The target is a HigA family addiction module antitoxin from Pseudomonas.

Target sequence: MSRIGMRPIHPGEILSEEFLKPLGMTTEALARSLNETEAEIGDVVSQQAGVSAGLAKKLSIQLNTTPEFWLNLQSSFDLRTAQIERG

Starting binder: MSFLRLLREFIEKFKDENKKLYEAGQKVLKAFEKLEKEKDKISEEDYKIFIKELREFLMEGAESKNKELIDIVQKLVKEIRKELQKLEKKQ

Predicted starting complex, target first:
């Protein structure tokens, strides 16, 4: 239970676990609908890249969220990561 | 200590700080409790309701002005999903 605070959750994990999987949507299908490359979406889902402002806007339209949803997840991840590294 | 008791206590902490988040969390609790009562077979209708309520709770948390609260809600959502997976495996 203390494990809840161990590591920050990357926006890509949220995208995959809370949106794509419950909707039965592949990264390829999402990339196509956003007019993005599968590699770019895949990098976010694999937590190799963050969610940019441009991508947040596209995701918000396609997934019926606000852009702030994705941007806030990203900024929370960045803040928590910096806090853990500072230690 | 039961997961539902811990979750209820965590959600109660939102009541005075973020009423919308508290209300969204209560809906998740009710939806999850219903799934637990369906030990024989979880209905697709109740499962879809739970998924919808969980997503709304996550979105409400992510739009809060408190960055620490955003992190907490994300982690709660992840833990709730883990508990759901345990229920599904019993089916």
């Amino acid at each position: 239970m203390s494990r809840i605070g161990m590591r920050p959750i990357h926006p890509g994990e949220i995208l995959s676990e809370e949106f794509l999987k419950p909707l039965g949507m592949t990264t390829e299908a999402l990339a196509r609908s956003l007019n993005e490359t599968e590699a770019e979406i895949g990098d976010v889902v694999s937590q190799q890249a963050g969610v940019s402002a441009g991508l947040a806007k596209k995701l918000s339209i396609q997934l019926n969220t606000t852009p702030e949803f994705w941007l806030n997840l990203q900024s929370s991840f960045d803040l928590r990561t910096a806090q853990i590294e500072r230690g | 200590m039961s997961f539902l008791r811990l979750l209820r206590e965590f959600i109660e902490k939102f009541k005075d700080e973020n009423k919308k988040l508290y209300e969204a969390g209560q809906k998740v609790l009710k939806a999850f409790e219903k799934l637990e009562k369906e030990k024989d077979k979880i209905s697709e209708e109740d499962y879809k309701i739970f998924i919808k309520e969980l997503r709304e709770f996550l979105m409400e948390g992510a739009e809060s002005k408190n960055k620490e609260l955003i992190d907490i809600v994300q982690k709660l959502v992840k833990e709730i999903r883990k508990e759901l997976q345990k229920l599904e495996k019993k089916q």

Every structure and outcome here is computed, not measured, with each effect judged by comparing predicted interfaces.

What do F3N, A62P and K78P do to the starting binder, our first parent? The mutant ranks far worse, with no reliable predicted pose. In the parent, F3 has no steady contact, helix 3's A62 touches the target's F69, L73 and N72, and helix 4's K78 rests on target I9 and forms a salt bridge with E13. Proline cannot donate a backbone hydrogen bond, so two of them may disrupt the binding helices.

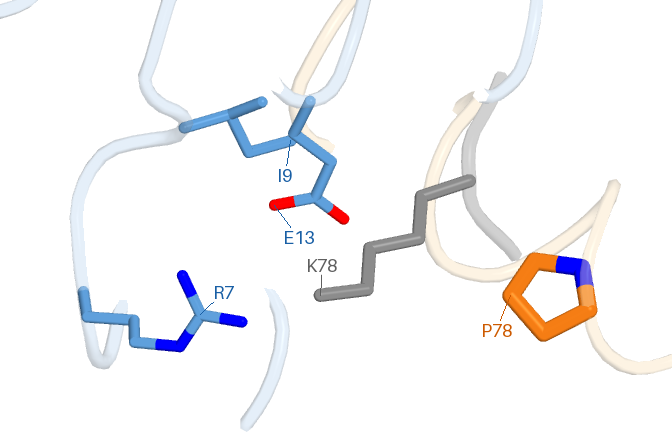
K78P laid onto the parent's pose near target R7, I9 and E13, with the old side chain gray, the new one orange and target residues blue. In every panel, a dashed line is a polar contact in that particular model; the text follows the consensus of the predictions, so the two can differ.

How about F32Y, E53Y and A62G? This mutant ranks level with the parent, which stays. Binder positions 32 and 53 make no steady contact before or after. G62 gives up alanine's packing against target F69 and L73 but keeps the backbone hydrogen bond to N72, suggesting that the methyl group is dispensable.

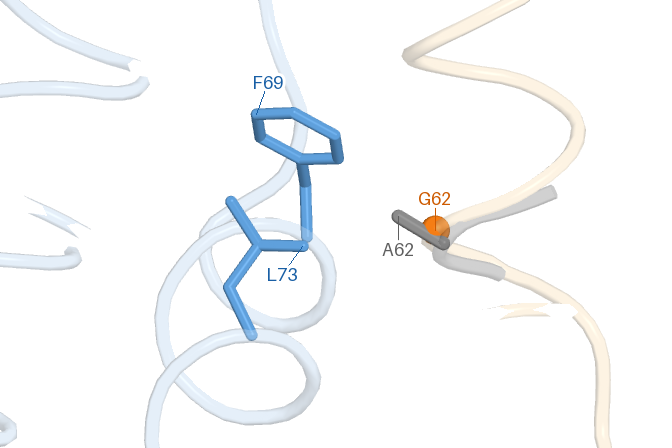
A62G beside target F69 and L73.

What happens with Q74V and K75L in helix 4? The pair scores below the parent. V74 still touches target I9 but loses L73 and a hydrogen bond to the I9 backbone. L75 trades lysine's contacts with target I4 and I9 for packing on M6. Both lost hydrogen bonds involve the target's backbone, which these greasy side chains cannot satisfy, though either substitution could be responsible.

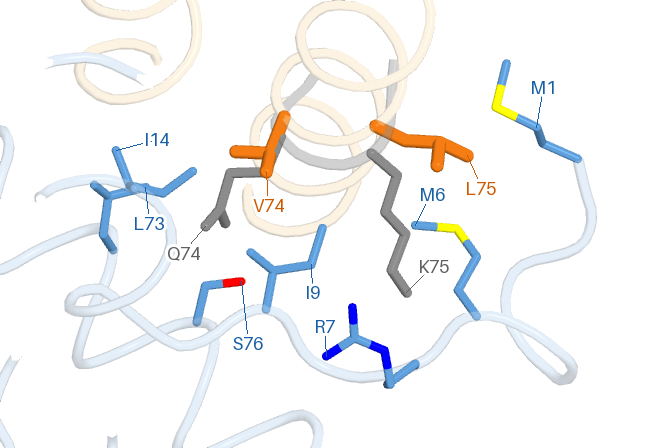
K75L and Q74V among target M6, I9, L73 and S76.

And Q74K by itself? It ranks far worse, and the complex cannot be modelled with confidence. The binder's glutamine lies against target I9 and L73, a hydrophobic spot that probably accommodates a long, charged lysine poorly.

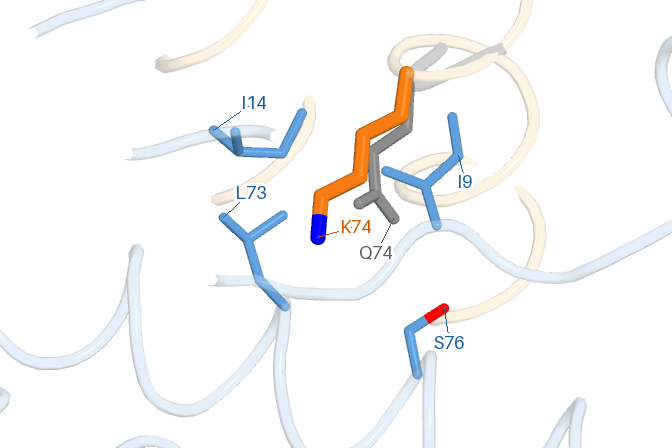
Q74K laid onto the parent's pose near target I9, I14, L73 and S76.

Where do E63F, K67L, K75L and V77D lead? The mutant scores far below the parent and has no dependable pose. The substitutions remove the side chains that hydrogen-bond to target T66 and I4, and put an acid where V77 touches the target's E18. Charge repulsion there is plausible, but it cannot be separated from the other changes.

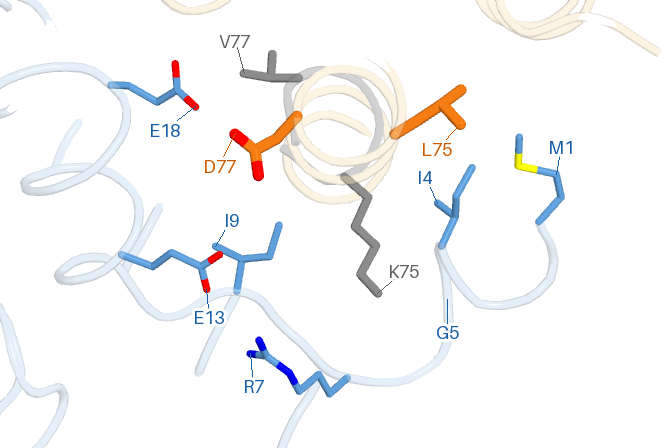
K75L and V77D laid onto the parent's pose near target I4, I9, E13 and E18.

What about M59F with V77K? A much weaker binder is expected, again without a trustworthy pose. The parent's flexible M59 fits against target T65 and F69, where a rigid ring may be too bulky. Lysine at 77 might have paired with target E18, yet mutants with either charge there fare badly, always alongside other substitutions.

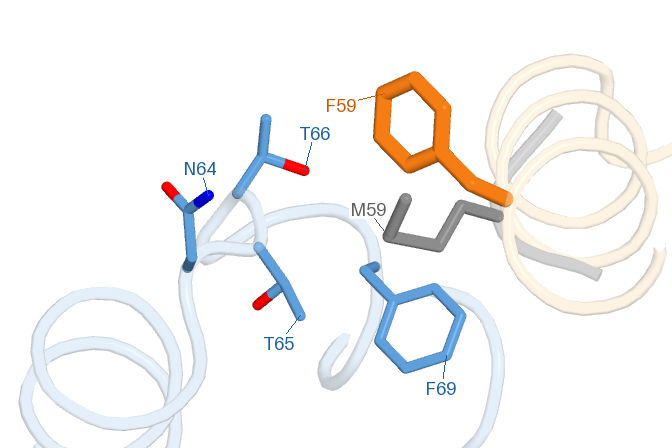
M59F laid onto the parent's pose near target T65, T66 and F69.

How do M59I and K78V fare? The mutant ranks better and becomes the parent. I59 keeps target F69 while letting go of T65, and V78 keeps target I9 while losing the salt bridge to E13. Elsewhere, binder F10 and I51 reach target I4 and P22, although some other packing is lost. Compact hydrophobic side chains seem to suit these sites, but the two substitutions share the credit.

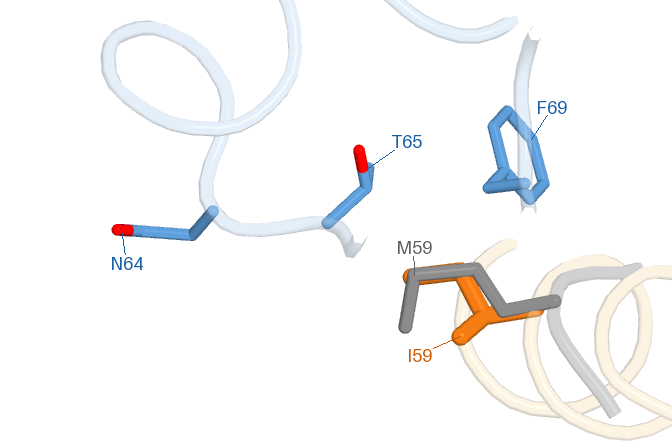
M59I beside target N64, T65 and F69.

What comes of L6A, F10Y, R55K and I59F? Together they score far below the parent. In helix 1, A6 picks up target M1 and Y10 keeps M1 and I4. In helix 3, K55 and F59 still touch target F19 and F69, while E63 loses its packing on T66 and F69. These modest shifts hardly explain the drop, though phenylalanine at 59 has now appeared in two poor mutants.

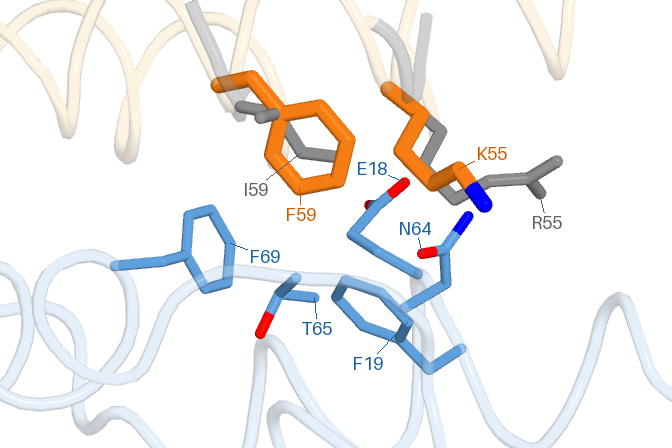
I59F and R55K near target E18, F19, T65 and F69.

What does Q74A do alone? The ranking is essentially unchanged, and the parent stays. In this parent, glutamine touches target L73 and hydrogen-bonds to S76. Alanine touches I9 instead, and binder L58 regains target I14. Position 74 apparently needs no polar side chain, even though lysine was so costly.

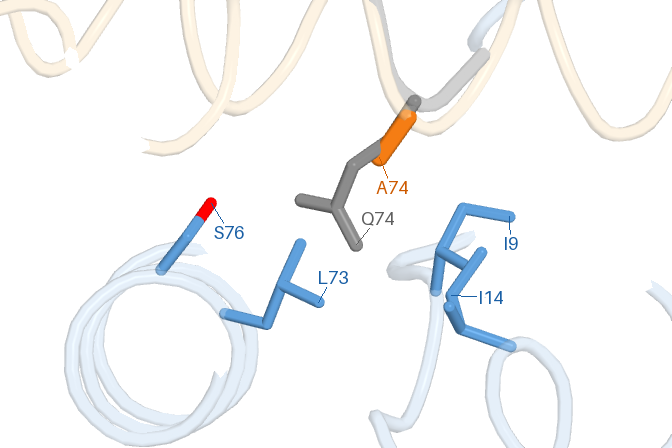
Q74A among target I9, I14, L73 and S76.

And Q74A together with K67L and K75N? This mutant is expected to be a stronger binder and takes over as parent. K67 only grazed target R80, whereas L67 lies along S75, S76 and L79, with a backbone hydrogen bond to S76. N75 removes a positive charge near target R80, packs against M6 and I9, and hydrogen-bonds to the R7 backbone. A74 again touches I9. Since Q74A alone was neutral, the gain probably involves 67 or 75.

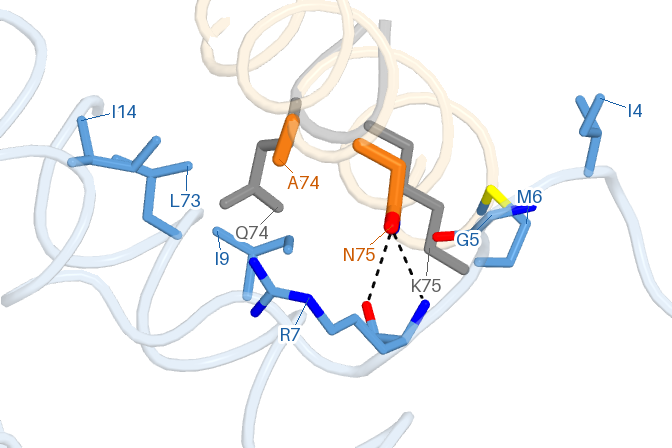
K75N and Q74A near target M6, R7, I9 and L73.

What changes with E63Q, L67M and D71E? The mutant ranks about even and is not kept. Q63 loses the hydrogen bond to target T66, M67 reproduces leucine's contacts, and E71 preserves the salt bridge to target R80 while reaching R7. Positions 67 and 71 seem to accept close chemical relatives.

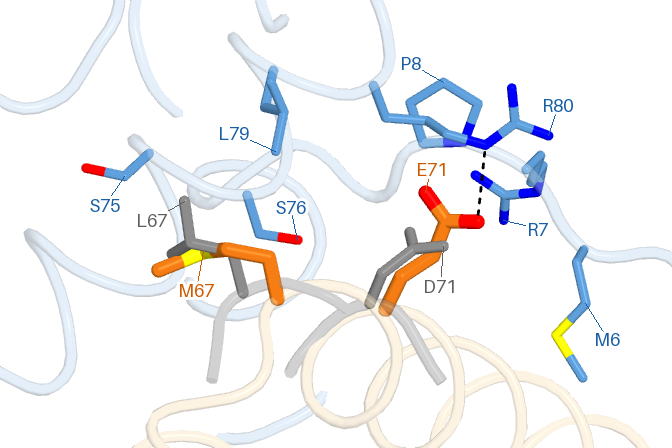
L67M and D71E near target R7, S75, S76, L79 and R80.

How does the binder take F10W, A62H, D71Y and N75D? It ranks far worse, with no convincing pose. F10 has no steady contact in this parent, but the others sit at the interface. Histidine may crowd target F69 and L73, tyrosine removes the acid paired with R80, and aspartate cannot donate asparagine's hydrogen bond to the R7 backbone. Any of these could contribute.

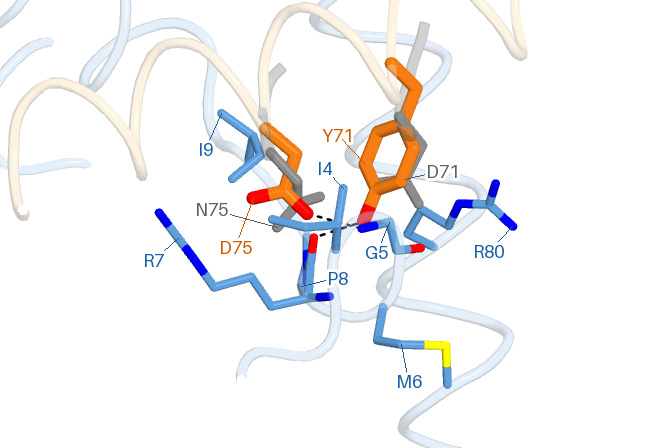
D71Y and N75D laid onto the parent's pose near target M6, R7, I9 and R80.

What is the effect of I70V in helix 4? It scores above the parent and is carried forward. Valine keeps isoleucine's contacts with target N72 and S76 and adds L73, while binder L76 and E79 now reach target I4. Being one carbon smaller may let the helix settle closer.

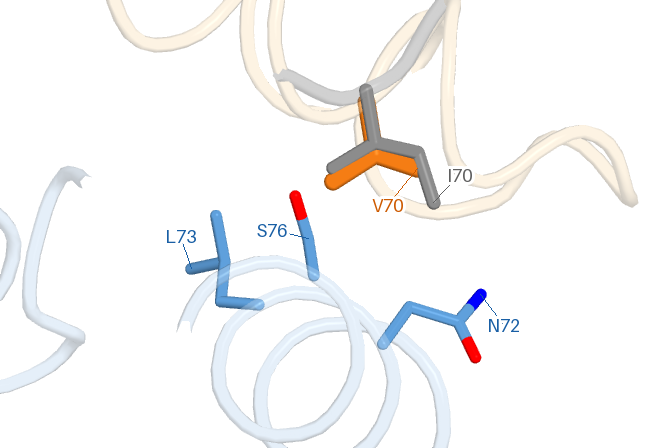
I70V against target N72, L73 and S76.

What about E44K in helix 3? A weaker binder is predicted, so E44 stays. Neither side chain touches the target steadily. Binder F10, L58 and A62 lose packing on target I4, E18 and L73 respectively, and other contacts form, but nothing clearly links these shifts to the charge reversal.

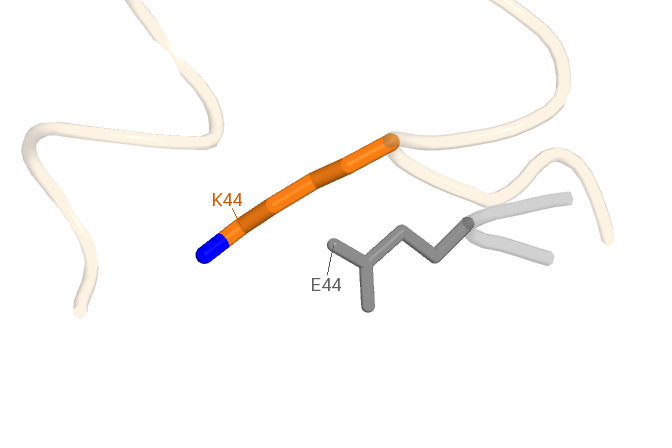
E44K with the parent laid onto the new pose, and no target residue close enough to draw.

And I49E, in the same helix? It ranks alongside the parent, which is retained. Neither residue makes a steady target contact, consistent with a position that matters little to the interface.

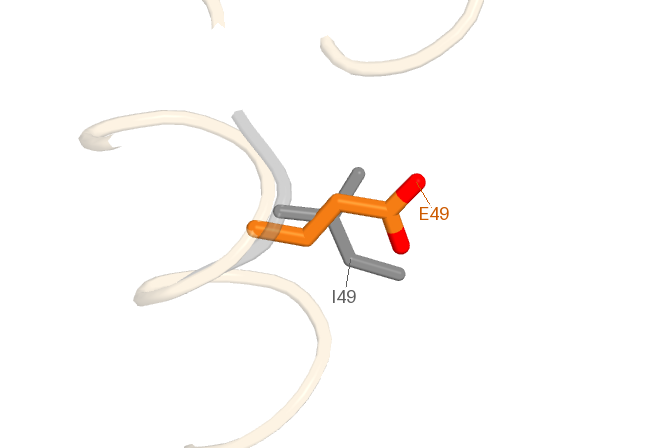
I49E, with no target residue close enough to draw.

What do L6E, L54K, A62G and E63N do together? The mutant ranks better and replaces the parent. In helix 1, L6 only touched target R3, whereas E6 lies along S2, R3 and I4 and hydrogen-bonds to all three, the latter two through their backbone. K54 turns a glancing contact with target E18 into a salt bridge. G62 and N63 shed packing but keep hydrogen bonds to target N72 and T66. The new polar contacts at 6 and 54 are the likeliest explanation, though neither is tested alone.

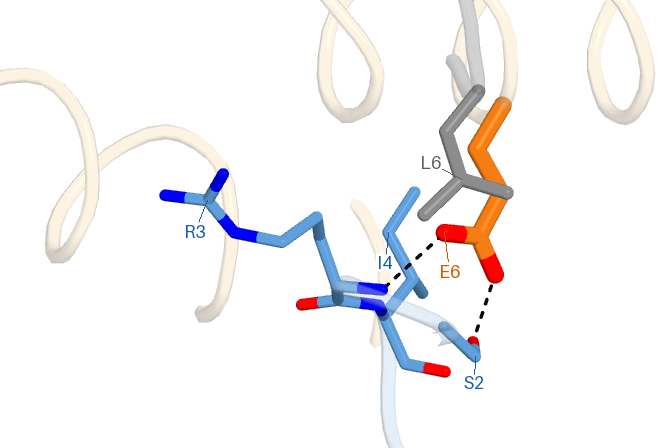
L6E beside target S2, R3 and I4.

That mutant is the best design overall. It ranks far better than the start and has a confidently predicted interface, carrying L6E, L54K, M59I, A62G, E63N, K67L, I70V, Q74A, K75N and K78V.

Final binder: MSFLRELREFIEKFKDENKKLYEAGQKVLKAFEKLEKEKDKISEEDYKIFIKEKREFLIEGGNSKNLELVDIVANLVVEIRKELQKLEKKQ

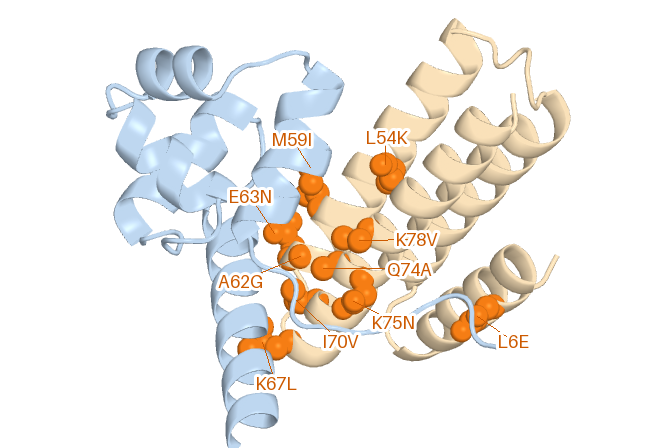
The final complex, with the target pale blue, the binder pale orange and side chains that differ from the start as orange spheres.

For this target, the predictions favor a compact hydrophobic center on binder helices 3 and 4. L58 and I59 cover target F69, V70 meets L73, A74 and V78 cover I9, and leucine or methionine at 67 lies against L79. Position 62 does best small, with its backbone hydrogen-bonded to target N72.

Around that center, they favor matched polar partners: an acid at 71 for target R80, K54 and R81 for target E18, and hydrogen bonds from E6 and N75 to the target's N-terminal stretch and from 63 to T66.

They argue against lysine at 74 and the distant E44K, each unfavorable alone. Helix prolines, rings at 59, 62 or 71, leucine or aspartate at 75 and charges at 77 also look worth avoiding, though they appear only in combinations.